Scientist: The target is a blue (type 1) copper domain-containing protein from Xanthomonadales, possibly just one domain of it: MALLLWAAAAPGHALNNCLPGDFANTDLRGSNPVVIANDSPGNPFLYRPRCALIAAGTTVIFRAVPNFGMHPLFAGTVSAGMGNFDPTSPIGSANTGEEHSVVINEIGEFPYFCDFHLASGMFGSLMVVPQLFADDFE

The starting minibinder is: QNAYDELLSMLEELKELLEEMEEDGDPGIFEEAKRMFFRILLYFVAEEEELSEEEREYILKILEYFYEEMKKFRRKYRERRAA

Colleague: All structures and binding effects here come from computation rather than measurement.

Scientist: What happens with Leu63Phe, Tyr67Val and Met70Val in the binder's third helix?

Colleague: The variant underperforms the starting design by a wide margin in silico, so the start remains the running best. Originally, binder Leu63 rests against target Phe133 and Met70 against target Phe137, while Tyr67 touches both rings and hydrogen-bonds to the target's Asp135 backbone. The variant cannot be placed reliably. The short valines may leave those rings uncovered, though no single substitution can be blamed.

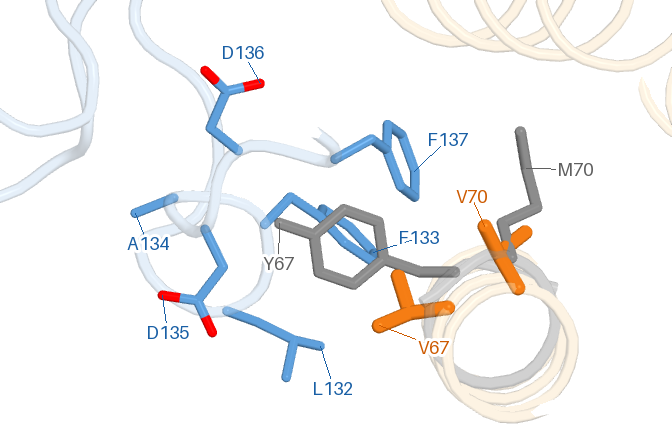
Tyr67Val and Met70Val are overlaid on the earlier pose near target Phe133, Asp135 and Phe137, with old side chains gray, new ones orange and target residues blue. Only one of the repeated predictions is pictured each time, with dashes for its possible hydrogen bonds; the discussion ignores those that don't recur across predictions.

Scientist: What about Phe38Ile, in the second helix?

Colleague: The predicted effect is strongly positive, and this becomes the running best. Phenylalanine lies against target Ala24 and Leu53, whereas isoleucine only grazes them, along with Asp27 and Arg29. Meanwhile, binder Leu42 gains target Phe23 and Leu53, and binder Val45 gains Ile107, although binder Arg39 and Glu48 lose contacts. Removing the bulky ring probably lets the neighboring turns of the helix settle closer.

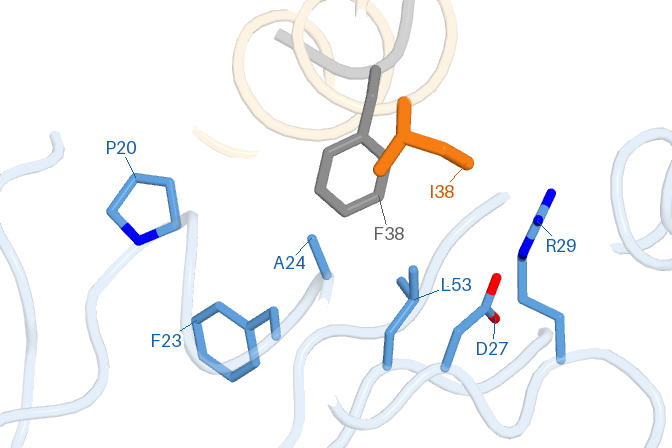
Phe38Ile is shown with target Ala24, Asp27, Arg29 and Leu53.

Scientist: How do Leu42Trp in the second helix and Met70Arg in the third fare?

Colleague: They underperform badly in silico and are dropped. Tryptophan keeps leucine's contacts with target Pro20, Phe23 and Met127, loses Leu53 and adds a hydrogen bond to Glu109. Arginine still meets target Phe137, as methionine does. The contacts don't explain so large a decline, though excess bulk at 42 or a charge beside the target's ring could contribute.

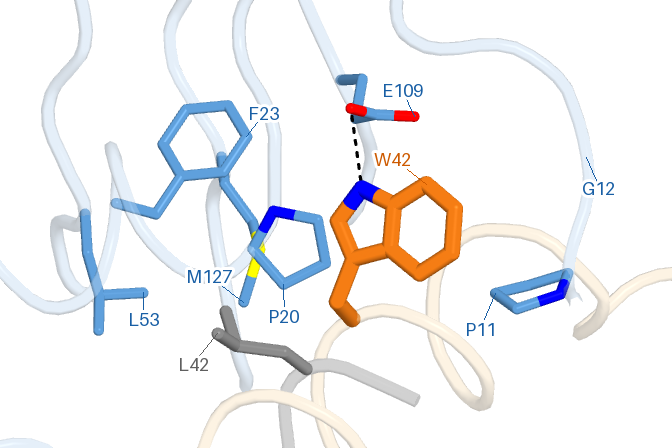
Leu42Trp appears among target Pro20, Phe23, Leu53, Glu109 and Met127.

Scientist: And Tyr43Phe and Ala46Met in the second helix, with Leu60Met in the third?

Colleague: This set outperforms the running best in silico and carries forward. Neither Tyr43 nor Ala46 has a steady partner beforehand. Now binder Phe43 meets target Trp6, and Met46 reaches target His13, Pro20, Glu109 and Met127. Position 60 stays on target Phe133, which binder Glu64 also picks up, while binder Val45 loses target Val129. Long, flexible Met46 plausibly fills space that alanine cannot, but this round doesn't isolate it.

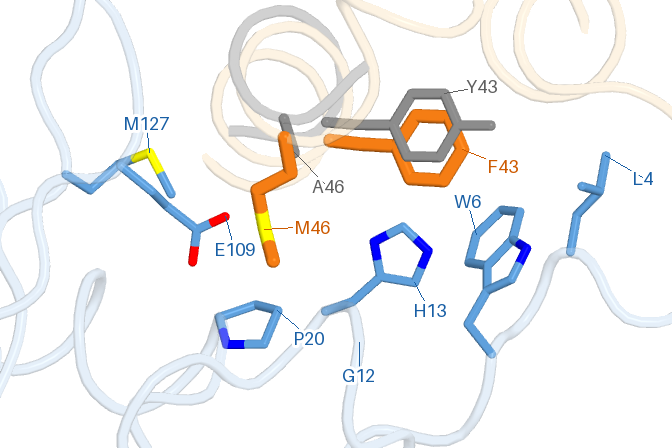
Ala46Met and Tyr43Phe are drawn with target Trp6, His13, Pro20, Glu109 and Met127.

Scientist: What does Ile38Glu do together with Arg74Gln?

Colleague: The predicted effect is sharply negative, so neither stays. In the running best, Ile38 brushes target Ala24, Arg29 and Leu53, and Arg74, in the third helix, lies against target Phe137. No dependable arrangement emerges for the variant. Glutamate may be costly to shield from water near Leu53, or glutamine may lack arginine's reach toward the target's acidic end.

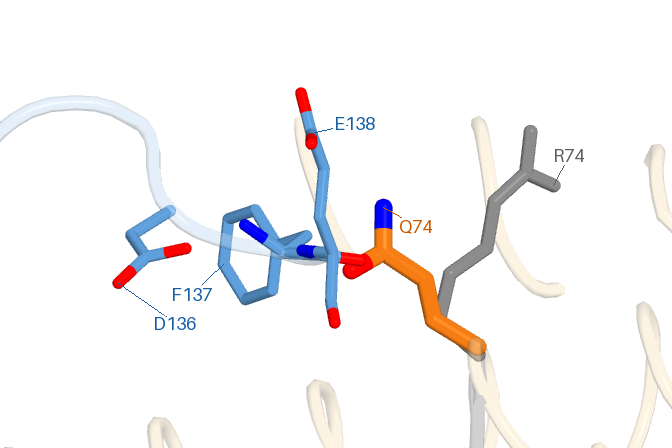
Arg74Gln is superimposed on the earlier pose beside target Asp136, Phe137 and Glu138.

Scientist: What comes of Phe37His, in the second helix?

Colleague: It outperforms in silico and joins the running best. Histidine touches target Phe133 just as phenylalanine does. The gains lie elsewhere: binder Ile38 meets target Arg29, binder Lys71 meets target Asp135, and binder Tyr67 hydrogen-bonds to the Phe133 backbone. A smaller, more polar ring may let the target's C-terminal tail sit more comfortably across the helices.

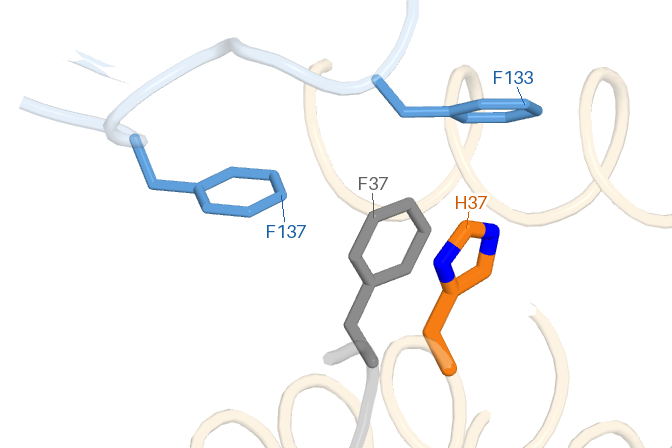
Phe37His is shown beside target Phe133 and Phe137.

Scientist: Suppose the round combines Met46Pro with Glu64Ser?

Colleague: The predicted effect is negative, and the running best stands. Met46 spans target Pro11, Pro20, Glu109 and Met127, but proline retains only Met127. In the third helix, Glu64 leans on target Leu132, which serine merely skims. The contacts gained with His37 also vanish, despite a new salt bridge from binder Lys34 to target Glu138. Shorter side chains probably cost coverage, and proline may distort the helix.

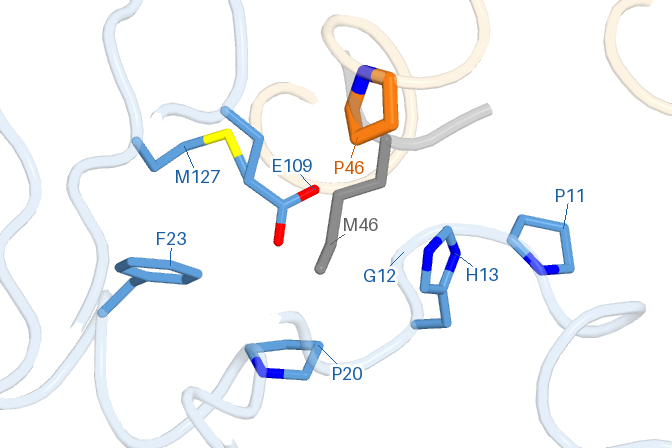
Met46Pro appears with target Pro11, Pro20, Glu109 and Met127.

Scientist: And Met46Tyr with its neighbor Glu47Leu?

Colleague: That pair underperforms in silico and is set aside. Tyrosine keeps target Met127 but trades Pro11, Pro20 and Glu109 for Trp6 and His13. Leucine loses glutamate's light touch on target Pro11 and His13. A rigid ring may follow this surface less well than methionine, although the change at 47 could matter too.

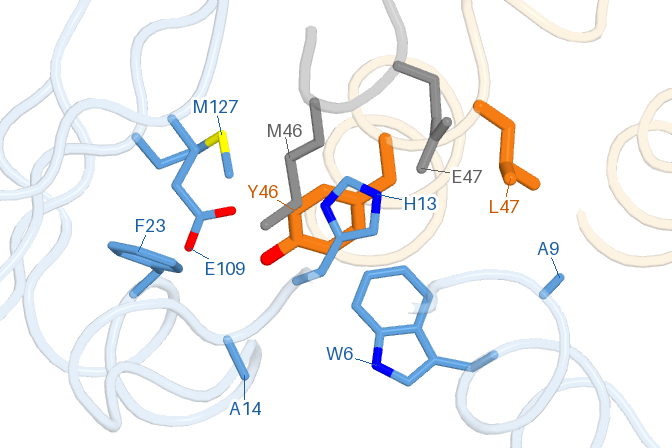
Met46Tyr and Glu47Leu are drawn near target Trp6, His13, Glu109 and Met127.

Scientist: How does Leu63Ile do alone?

Colleague: Its predicted effect is negative, so leucine stays. Both isomers contact target Phe133, but binder Met60 loses target Pro130, binder Ile38 loses target Arg29, and binder Tyr67 loses its hydrogen bond to the Phe133 backbone. Isoleucine branches closer to the main chain, which may shift the packing around that ring.

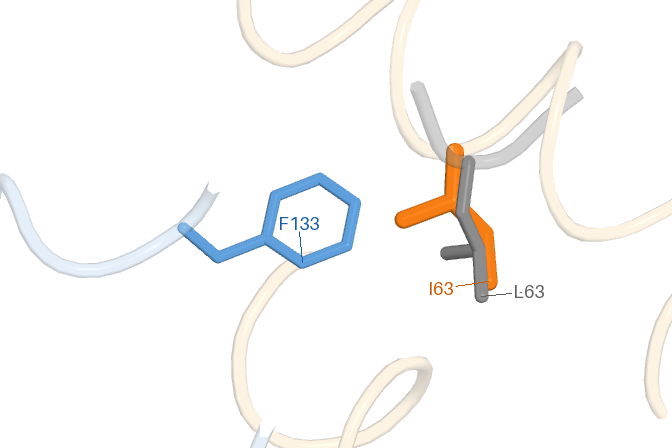
Leu63Ile is shown next to target Phe133.

Scientist: What about Arg39Ile in the second helix and Ile59Thr in the third?

Colleague: The predicted effect is about neutral, and neither is kept. Arg39 touches target Leu5 and Trp6, while isoleucine holds only Trp6. Position 59 has no lasting target contact either way. Binder Arg35 gains a hydrogen bond to target Asn25 and binder Phe43 meets Trp6, perhaps offsetting the loss.

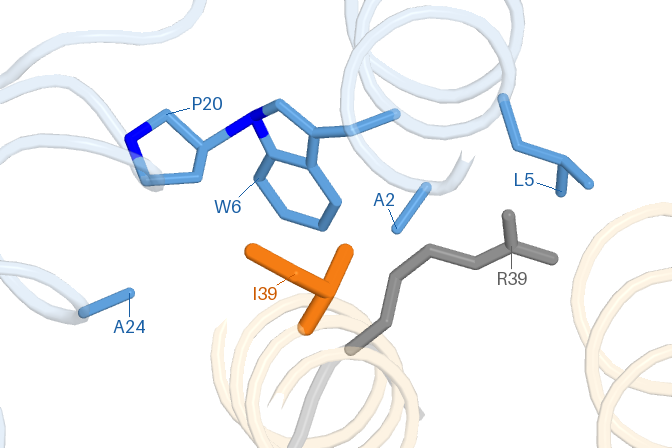
Arg39Ile appears with target Leu5, Trp6, Pro20 and Ala24.

Scientist: What follows from Ile38Trp and Leu41Pro, both in the second helix?

Colleague: The variant underperforms severely in silico and is discarded. Beforehand, Ile38 contacts target Arg29, and Leu41 bridges target Val129 and Phe133. Afterward, the binder's placement is too uncertain to assign contacts. Proline lacks the backbone hydrogen a helix uses for bonding and may kink this one, while tryptophan may restore the crowding suspected with phenylalanine at 38.

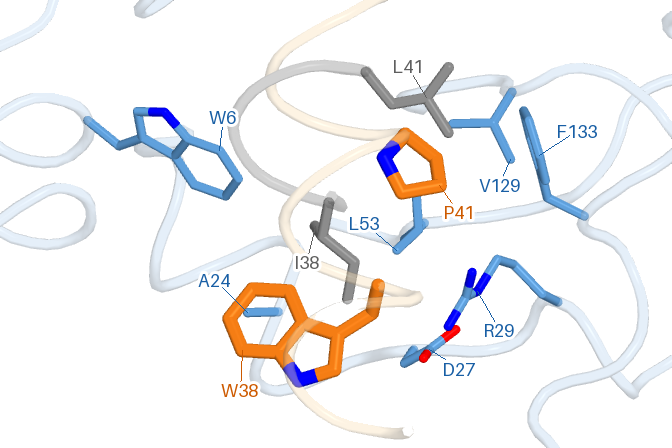
Ile38Trp and Leu41Pro are laid onto the earlier pose with target Arg29, Leu53, Val129 and Phe133.

Scientist: How does Met60Phe compare?

Colleague: It performs about level in silico, so methionine remains. The ring keeps target Pro130 and Phe133 and adds Leu132, but binder Glu64 loses that same Leu132. This looks like a contact passing between neighbors for little net benefit.

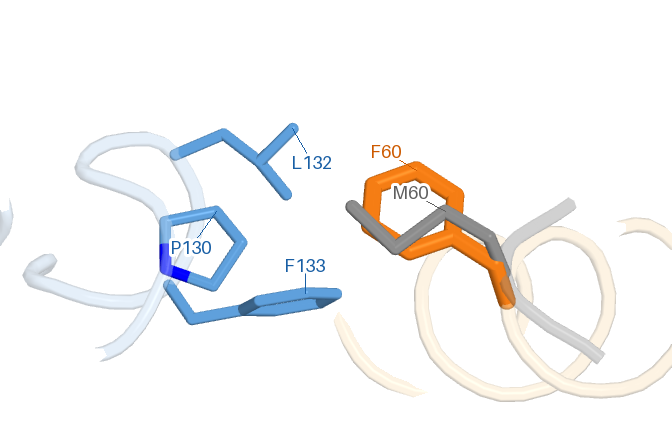
Met60Phe is drawn with target Pro130, Leu132 and Phe133.

Scientist: And Phe30Lys, early in the second helix?

Colleague: The predicted effect is large and negative, and Phe30 is retained. Its ring sits against target Phe137, and with lysine there is no trustworthy model of the complex. This lone substitution suggests that a flexible, charged side chain cannot replace the aromatic surface, whether for holding Phe137 or for supporting the binder's own fold.

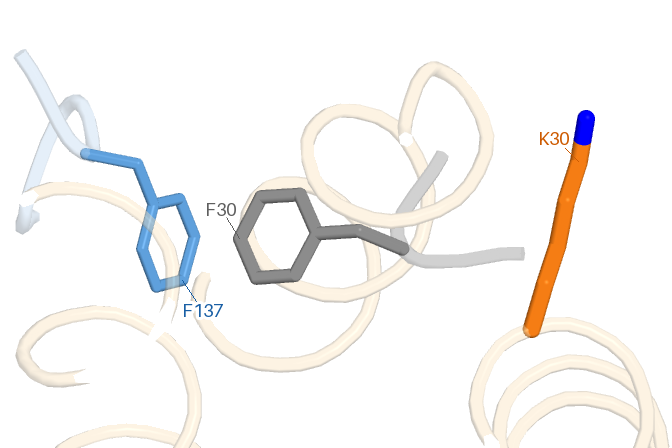
Phe30Lys is overlaid on the earlier pose beside target Phe137.

Scientist: What do Leu42Ala and Val45Ile do, a helical turn apart?

Colleague: Together they outperform in silico and give a new running best. Alanine keeps target Pro20 and Met127 while giving up Trp6 and Phe23. Isoleucine keeps valine's contacts with target Ile107, Gly108 and Met127 and adds Val129. Farther along, binder Lys34 gains a hydrogen bond to the target's Asp136 backbone, though binder Glu31 nears the like-charged target Glu138. Trimming one side chain while extending the other may seat the helix better, but their shares can't be separated.

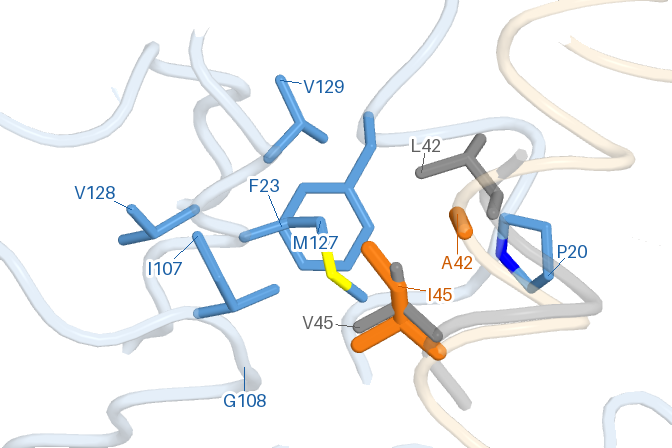
Val45Ile and Leu42Ala appear with target Pro20, Ile107, Gly108, Met127 and Val129.

Scientist: What about Gln1Leu at the N-terminus, Asp24Leu in the first helix and Glu68Ser in the third?

Colleague: The prediction is essentially unchanged, and they aren't adopted. None of these binder positions steadily touches the target before or after, which probably explains the indifference. Binder Arg78 gains a hydrogen bond to the target's Glu138 backbone, without evident benefit.

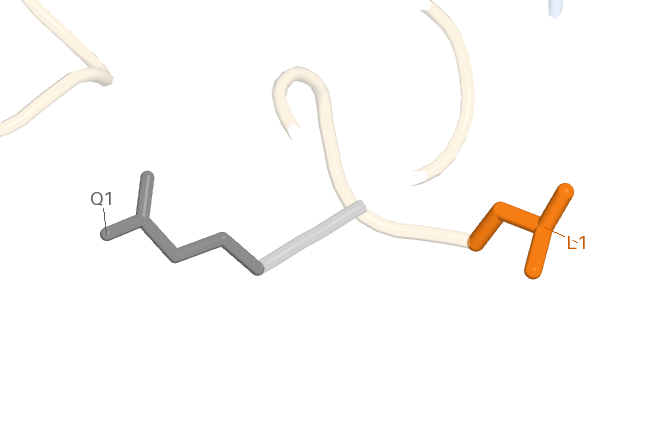
Gln1Leu is shown with the old binder laid onto the new pose and no target residue near enough to draw.

Scientist: And Arg35Ser in the second helix with Tyr58Glu in the third?

Colleague: They roughly tie with the running best in silico, so it stays. Arginine rests on target Ala24, which serine hardly reaches, and position 58 has no steady target partner in either form. Binder Met46 gains target His13 and binder Arg78 bonds to the target's Glu138 backbone, while binder Tyr67 loses its bond to the target's Ala134 backbone. These shifts may cancel.

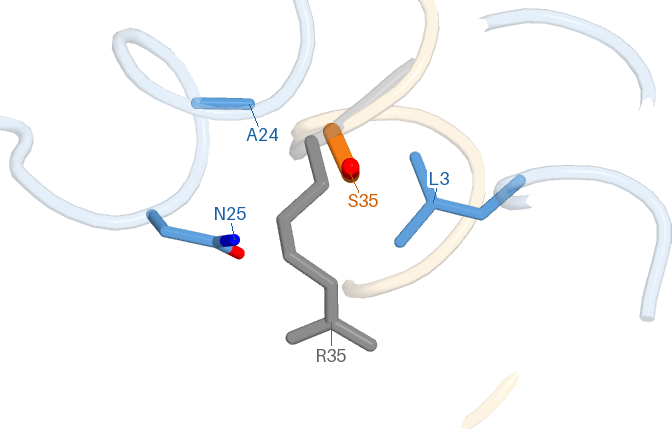
Arg35Ser is drawn near target Leu3, Ala24 and Asn25.

Scientist: Which design is best overall?

Colleague: The one carrying Phe37His, Phe38Ile, Leu42Ala, Tyr43Phe, Val45Ile, Ala46Met and Leu60Met. It far outperforms the start in silico and has a confidently predicted interface. Its sequence is: QNAYDELLSMLEELKELLEEMEEDGDPGIFEEAKRMHIRILAFFIMEEEELSEEEREYIMKILEYFYEEMKKFRRKYRERRAA

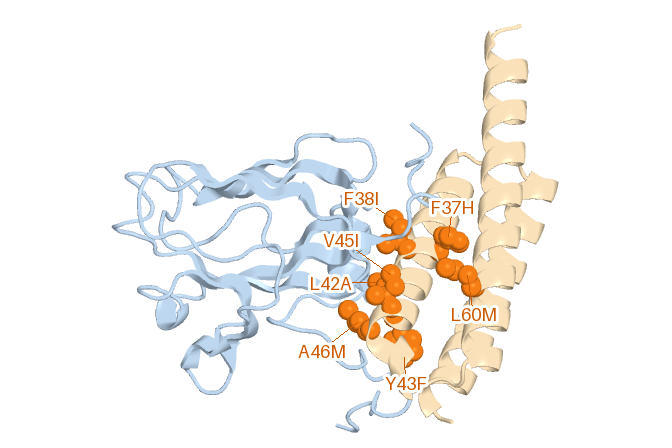
The whole final complex shows the target in pale blue and the binder in pale orange, with side chains that differ from the start as orange spheres.

Scientist: So what does this target want from a binder?

Colleague: The predictions favor a largely hydrophobic cradle for the target's tail. Binder His37, Leu41, Met60, Leu63 and Tyr67 surround target Phe133, while binder Phe30, Tyr67 and Met70 cover target Phe137. Binder Tyr67 also hydrogen-bonds to the tail's backbone, and Lys34 and Arg74 pair with target Glu138. Single substitutions favor phenylalanine over lysine at 30, histidine over phenylalanine at 37 and leucine over isoleucine at 63, while 60 accepts methionine or phenylalanine.

Against the target's body, they favor careful sizing, most clearly isoleucine over phenylalanine at 38. Combined substitutions point to a small residue at 42, isoleucine at 45 reaching target Val129, and flexible methionine at 46 beside target Pro20 and Met127. With the same caution about shared effects, the predictions argue against proline in the second helix, tryptophan at 38 or 42, glutamate at 38, tyrosine at 46, and short side chains at 67 and 70.